Engineer: The target is a metal-sulfur cluster biosynthetic enzyme from Leptospira.

Its sequence is: MDLFNPKERQIYEELKHVIEPKIKMSVIDLGLVYNIKVEKYSAKIEITLPSLASPFGEYLQEEIRNRILLISGIKIVQTQVVWFPRWNFDLMAGENSKNKLGIYY

The starting minibinder is: SLEEEYKKQLQNLKWYHRRIKKNGGNGISLIKALKIAERLLKKVSKDKGNEEIKKKVIARLKVYLKFFEKKKKELEEEEQ

Structure prediction before any mutation:
Amino acid sequence: MDLFNPKERQIYEELKHVIEPKIKMSVIDLGLVYNIKVEKYSAKIEITLPSLASPFGEYLQEEIRNRILLISGIKIVQTQVVWFPRWNFDLMAGENSKNKLGIYY
Amino acid sequence: SLEEEYKKQLQNLKWYHRRIKKNGGNGISLIKALKIAERLLKKVSKDKGNEEIKKKVIARLKVYLKFFEKKKKELEEEEQ
């Protein structure tokens, strides 16, 4: 069963295409997306970054905003980088991401 | 230490528990909370360390899992 409402599901599917540039895996596969919430025509996306030193926060927020604004019925997109709870690769990444990262490292 | 790592991950689950309880939960928060709790339970179960600590961590994890799984069923029933 789908735990998302239809618009949040559509956002989730779009976010699978937003790639974290260093790791070259999607923000969904890495478990970096902490929240997706849609109210009427507004979407709020909370993400984290793999480390405090990551230089890609603004890039990822902009990429997310640009993609989600193309979804019919969405007029406002707010993105936010959050640091709590602390991201943990072993517990939060998808099974595919863990396998791919192991190959590259 | 493993004890400190378990404490940190239990704090993460406490954060999800409070957020879902207060706001009713949504799909991605609940999915993440379940994944974290299930993976941590597997990790602790395979740990060959102190049995007293393992028992305490497992007991806490089972309480969180029960709550998150109940919320998942509630959301699935609402959608049906």
């Amino acid at each position: 069963m789908d735990l998302f409402n239809p618009k949040e599901r559509q956002i989730y599917e779009e976010l699978k295409h937003v790639i974290e540039p260093k790791i070259k895996m999607s923000v969904i596969d890495l478990g970096l997306v902490y929240n997706i919430k849609v109210e009427k025509y507004s979407a709020k996306i909370e993400i984290t970054l793999p480390s405090l030193a990551s230089p890609f926060g603004e890039y990822l927020q902009e990429e997310i905003r640009n993609r989600i604004l193309l979804i019919s019925g969405i007029k406002i997109v707010q993105t936010q980088v959050v640091w709590f709870p602390r991201w943990n690769f072993d517990l939060m990444a998808g099974e595919n991401s863990k396998n791919k990262l192991g190959i590259y490292y | 230490s493993l004890e400190e790592e378990y404490k940190k991950q239990l704090q993460n689950l406490k954060w999800y528990h409070r957020r879902i309880k207060k706001n009713g939960g949504n799909g991605i928060s609940l999915i993440k909370a379940l994944k974290i709790a299930e993976r941590l339970l597997k990790k602790v179960s395979k740990d060959k360390g102190n049995e007293e600590i393992k028992k305490k961590v497992i007991a806490r994890l089972k309480v969180y899992l029960k709550f998150f799984e109940k919320k998942k069923k509630e959301l699935e029933e609402e959608e049906q």

Analyst: All structures and effects on binding here are computed predictions, not laboratory measurements.

Engineer: The first step makes Y16I in the binder's helix 1, with I31N and R39Y in helix 2. What happens?

Analyst: The start has no reliable placement on the target, so the old residues have no contacts to describe. The variant ranks worse and is dropped. Its placement is also uncertain, leaving the result unexplained.

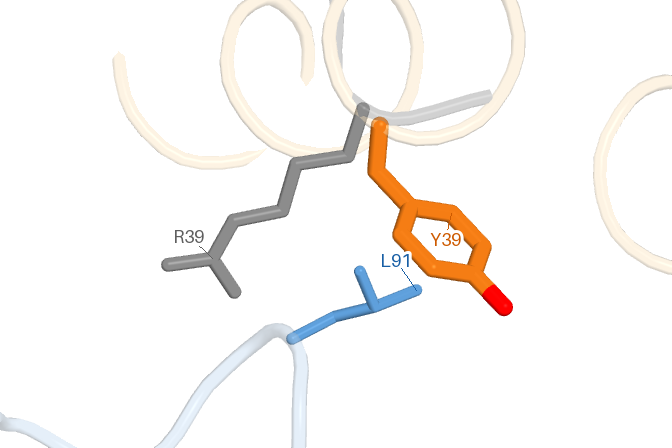
R39Y near target L91, with the old binder laid onto the new pose, the old side chain gray, the new one orange and the target residue blue. Here and below, any dashes link polar atoms that lie close in one sampled model; the discussion ignores those that don't recur across predictions.

Engineer: What about Q9L and R19Y in helix 1, with I28L in helix 2?

Analyst: The original residues have no dependable partners. This combination ranks lower, so the start remains the running best. Without a settled pose or separate variants, no single edit can be blamed.

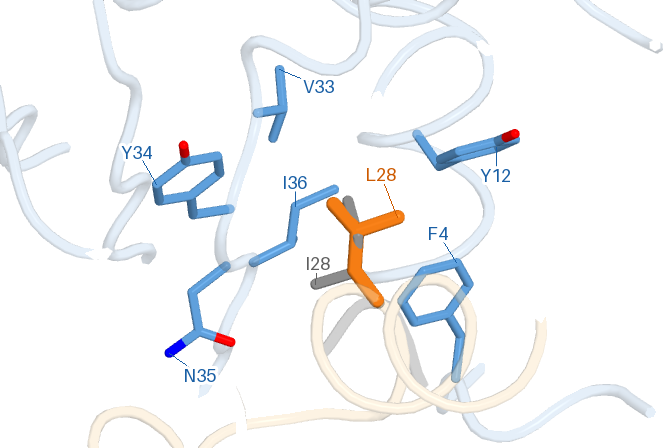
I28L with target F4, Y12, V33, Y34, N35 and I36.

Engineer: And L40A alone, in helix 2?

Analyst: What binder L40 touches is unclear. Shortening it is predicted to be deleterious, and leucine stays. The variant offers no trustworthy contacts to explain why.

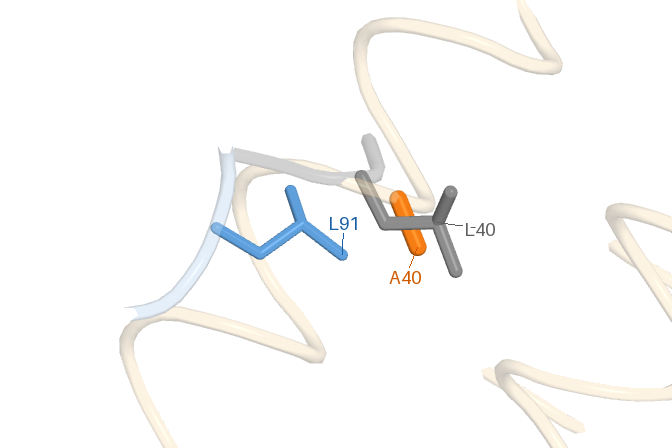
L40A beside target L91.

Engineer: How does E79D fare, in helix 3?

Analyst: Binder E79 has no assignable contacts either. The edit is predicted to be about neutral and is not kept. Aspartate retains the charge on a shorter side chain, and the pose remains unresolved.

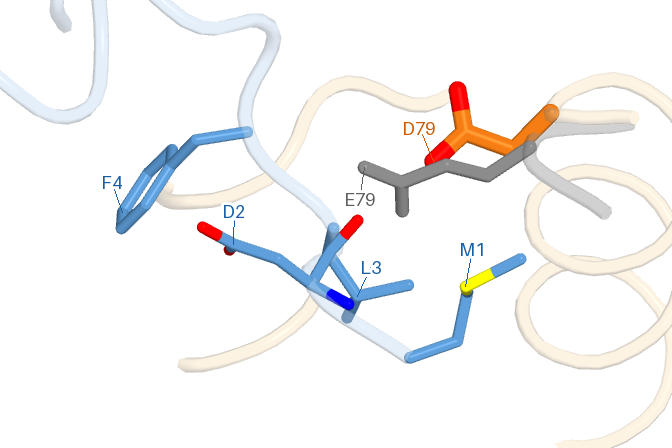
E79D with target M1, D2, L3 and F4.

Engineer: What does K35R do in helix 2?

Analyst: The lysine has no defined partner. With arginine the design ranks better and becomes the running best. A pose now emerges, with binder R35 lying against target M92 and A93 and hydrogen bonding to the M92 backbone. Its broad guanidinium group probably reaches that backbone more readily than lysine's amine.

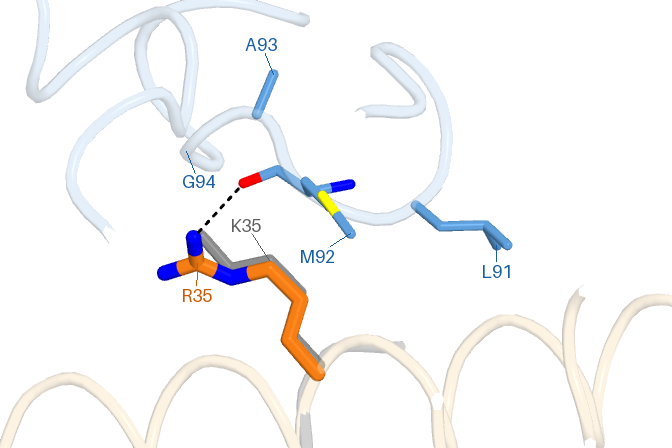
K35R with target L91, M92, A93 and G94.

Engineer: Next is W15G, in helix 1.

Analyst: Binder W15 rests on the target loop residues F84 and P85. The modelled interaction gets far weaker, so tryptophan stays. The glycine variant loses its reliable placement, suggesting that the large ring anchors the binder on this nonpolar patch.

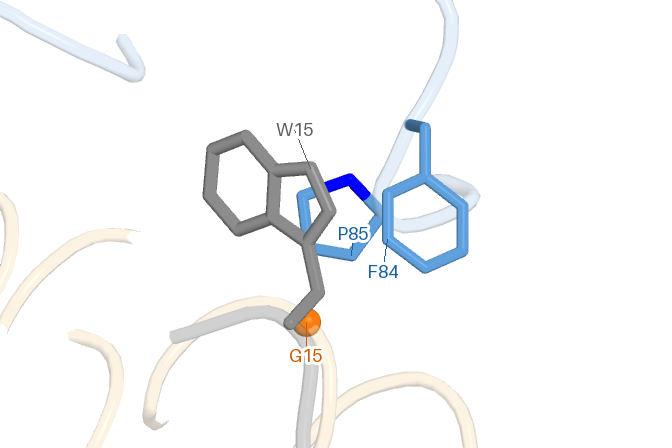
W15G beside target F84 and P85.

Engineer: What about R39M, in helix 2?

Analyst: Binder R39 hydrogen bonds to the target backbone at D90 and A93, touches L91 and forms a salt bridge with E95, though positive K98 is close. The variant ranks far lower and is discarded. No dependable pose remains, presumably because methionine can pack but cannot replace those polar bonds.

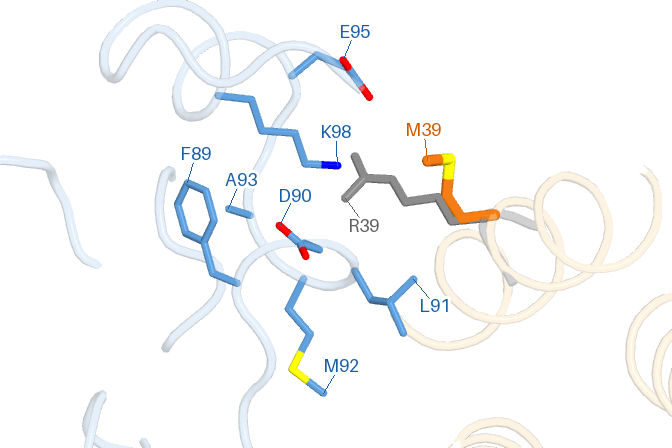
R39M with target F89, D90, L91, M92, A93, E95 and K98.

Engineer: And the charge reversal K72E, in helix 3?

Analyst: Binder K72 lies against target L3. The ranking hardly moves, and the running best keeps lysine. Glutamate touches the same leucine, so the contact likely depends on the side chain's carbon stem more than its charge.

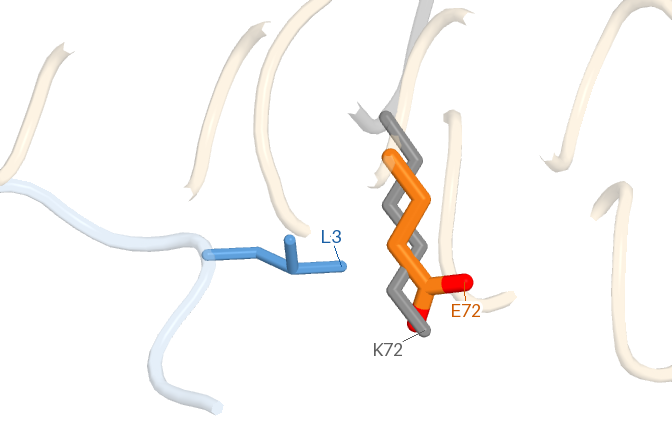
K72E beside target L3.

Engineer: What comes of G27A, in helix 2?

Analyst: Binder G27 only grazes target L3, F4 and E8. The predicted effect is positive, and alanine is carried forward. Its methyl group settles against target L3 and F4, plausibly filling a gap while steadying the helix. Elsewhere, binder N12 gains a hydrogen bond to the target R86 backbone, and binder I28 loses contact with target V33.

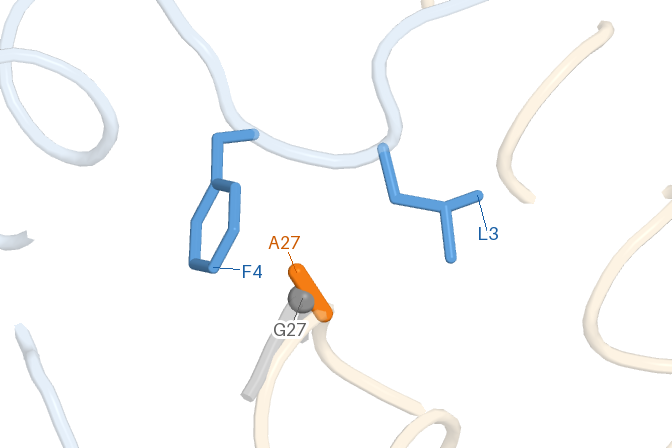
G27A with target L3 and F4.

Engineer: Now K72E comes together with E79N.

Analyst: Binder K72 touches target L3, while E79 skims target D2, L3 and N5. The pair ranks higher, and both are kept. Binder E72 retains the packing, and N79 hydrogen bonds to the target L3 backbone. Since K72E alone is neutral on an earlier design, N79 is the likelier contributor. Its amide can donate a hydrogen bond, which neither carboxylate tried there can.

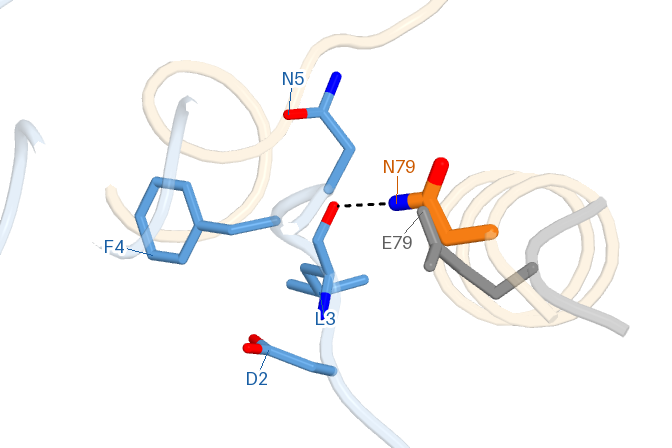
E79N with target D2, L3, F4 and N5.

Engineer: How does R39E compare?

Analyst: Binder R39 still engages the target's D90 and A93 backbone, L91 and E95. This design ranks far worse, so arginine stays. Glutamate merely brushes target L91, and binder R35 loses its bond to target M92 and its packing on A93. A negative group probably suits neither the backbone oxygens nor target E95.

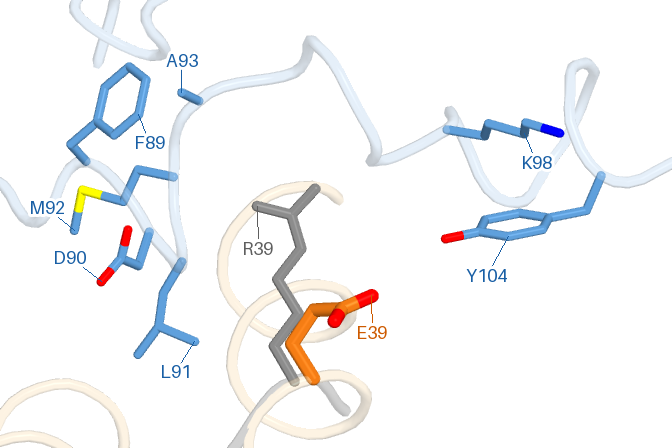
R39E with target F89, D90, L91, M92, A93, K98 and Y104.

Engineer: What does W15G do on this running best?

Analyst: Here the tryptophan sits on target P85. The predicted effect is strongly negative, and the edit is rejected. Glycine scarcely reaches target F84 and P85, while binder N12 loses target P85 and binder R35 loses target M92. New contacts appear, including a salt bridge from binder R19 to target E46, which suggests a shifted fit that fails to compensate.

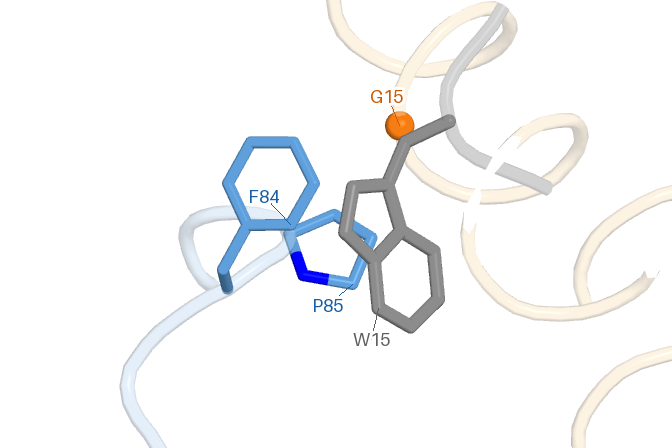
W15G with target F84 and P85.

Engineer: And L75W, in helix 3?

Analyst: Binder L75 leans on target L3. The modelled interaction gets weaker, so leucine is retained. Tryptophan keeps that contact and bonds to the L3 backbone, and binder R39 gains a backbone bond to target L91. However, binder N79 loses its bond to target L3, and binder R35 leaves target A93. The bulky ring may gain its bond at a neighbour's expense.

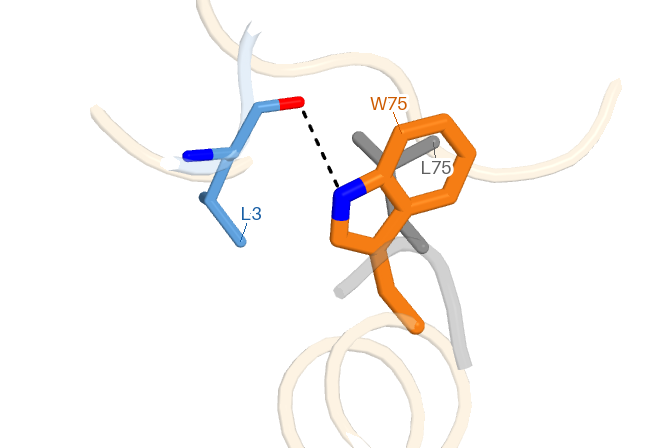
L75W beside target L3.

Engineer: The next step combines R19Y in helix 1 with I28M and K32M in helix 2.

Analyst: Binder R19 has no consistent partner, and I28 sits among target F4, Y12, V33, Y34, N35 and I36. Binder K32 bonds to the target G31 backbone and touches target Y34. The trio is predicted to be beneficial and joins the running best. Binder Y19 hydrogen bonds to target N35, M28 keeps the isoleucine's partners except Y34, and M32 meets target G31 and M92. Binder R39 adds a bond to the target L91 backbone. Flexible methionines may fit this largely nonpolar surface well, but no edit is isolated.

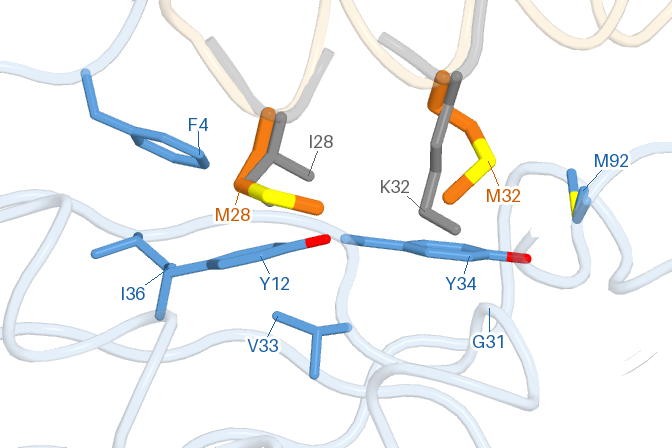
I28M and K32M with target F4, Y12, G31, V33, Y34, I36 and M92.

Engineer: What about R35F with L40K, both in helix 2?

Analyst: Binder R35 bonds to the target M92 backbone and lies along M92 and A93, whereas binder L40 hardly reaches target L91. The pair ranks far lower and is dropped. The pose becomes uncertain. Phenylalanine cannot make arginine's hydrogen bond, but a charge at binder position 40 might also disturb the fold, so either could be responsible.

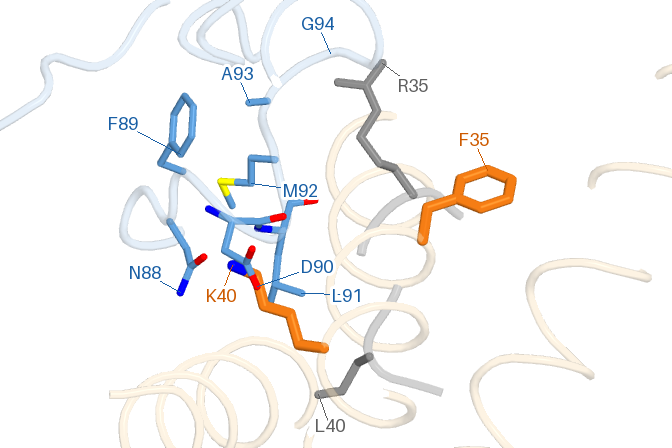
R35F and L40K, with the variant laid onto the earlier design's pose, beside target N88 through G94.

Engineer: And W15G, with the methionines in place?

Analyst: Binder W15 covers target F84 and P85. Removing the ring is predicted to be highly deleterious, so it stays. Glycine makes no lasting contact, binder N12 loses its bond to target R86, and binder R35 slips off target A93. The ring seems to support contacts beyond its own.

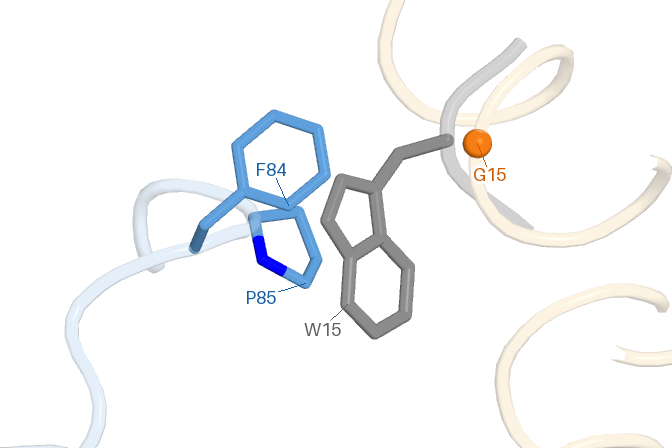
W15G near target F84 and P85.

Engineer: How about Q9Y in helix 1, N26T in the following loop and E76L in helix 3?

Analyst: Binder Q9 touches target L91, N26 hydrogen bonds to target N35, and E76 lies against target M1 and L3. The modelled interaction gets stronger, and all three are kept. Tyrosine retains the L91 contact, threonine keeps the N35 bond and adds packing, and leucine spans target M1, D2 and L3. Binder N12 trades target P85 and R86 for L91, while binder M28 trades target V33 for Y34. Removing a negative charge near target D2 may help, though the credit cannot be divided.

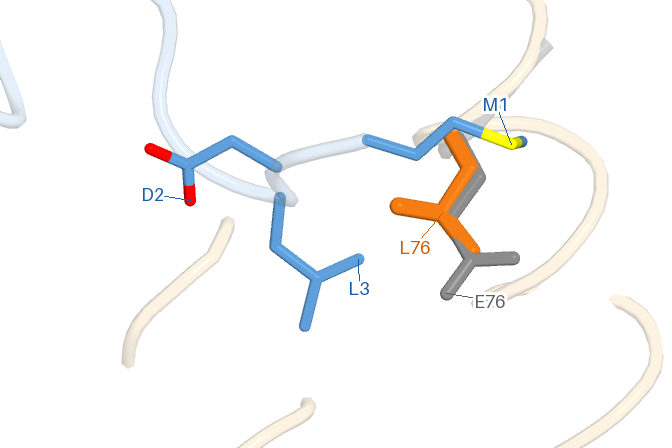
E76L with target M1, D2 and L3.

Engineer: What is the effect of W15G now?

Analyst: The tryptophan again rests on target F84 and P85. The variant ranks far worse and is set aside. Glycine only grazes P85. Binder Y16 picks up target M92 and binder M28 regains target V33, but these apparently cannot replace the ring.

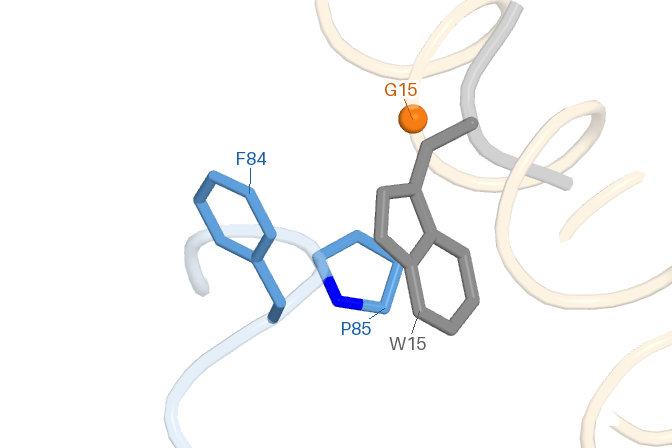
W15G alongside target F84 and P85.

Engineer: Which design is best overall?

Analyst: The one carrying Q9Y, R19Y, N26T, G27A, I28M, K32M, K35R, K72E, E76L and E79N. It ranks far better than the start, and its predicted interface is confident.

Its sequence is: SLEEEYKKYLQNLKWYHRYIKKNGGTAMSLIMALRIAERLLKKVSKDKGNEEIKKKVIARLKVYLKFFEKKEKELLEENQ

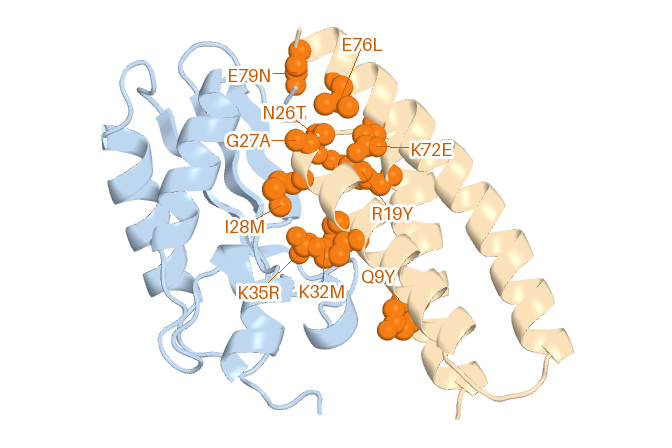
The whole final complex, with the target pale blue, the binder pale orange and side chains that differ from the start as orange spheres.

Engineer: So what does this target want from a binder?

Analyst: The predictions most clearly favor tryptophan at binder position 15, over target F84 and P85, and arginines at binder positions 35 and 39. These bond to the target backbone between D90 and A93, with R39 also pairing with target E95. A small alanine at binder position 27 suits target L3 and F4.

With less certainty, because the edits come in groups, they favor methionines at binder positions 28 and 32, hydrogen bonding partners for target N35 at 19 and 26, and leucine at 76 and asparagine at 79 against the target's N-terminus. They disfavor glycine at binder position 15, a nonpolar or acidic residue at 39, tryptophan at 75, alanine at 40, and R35F together with L40K.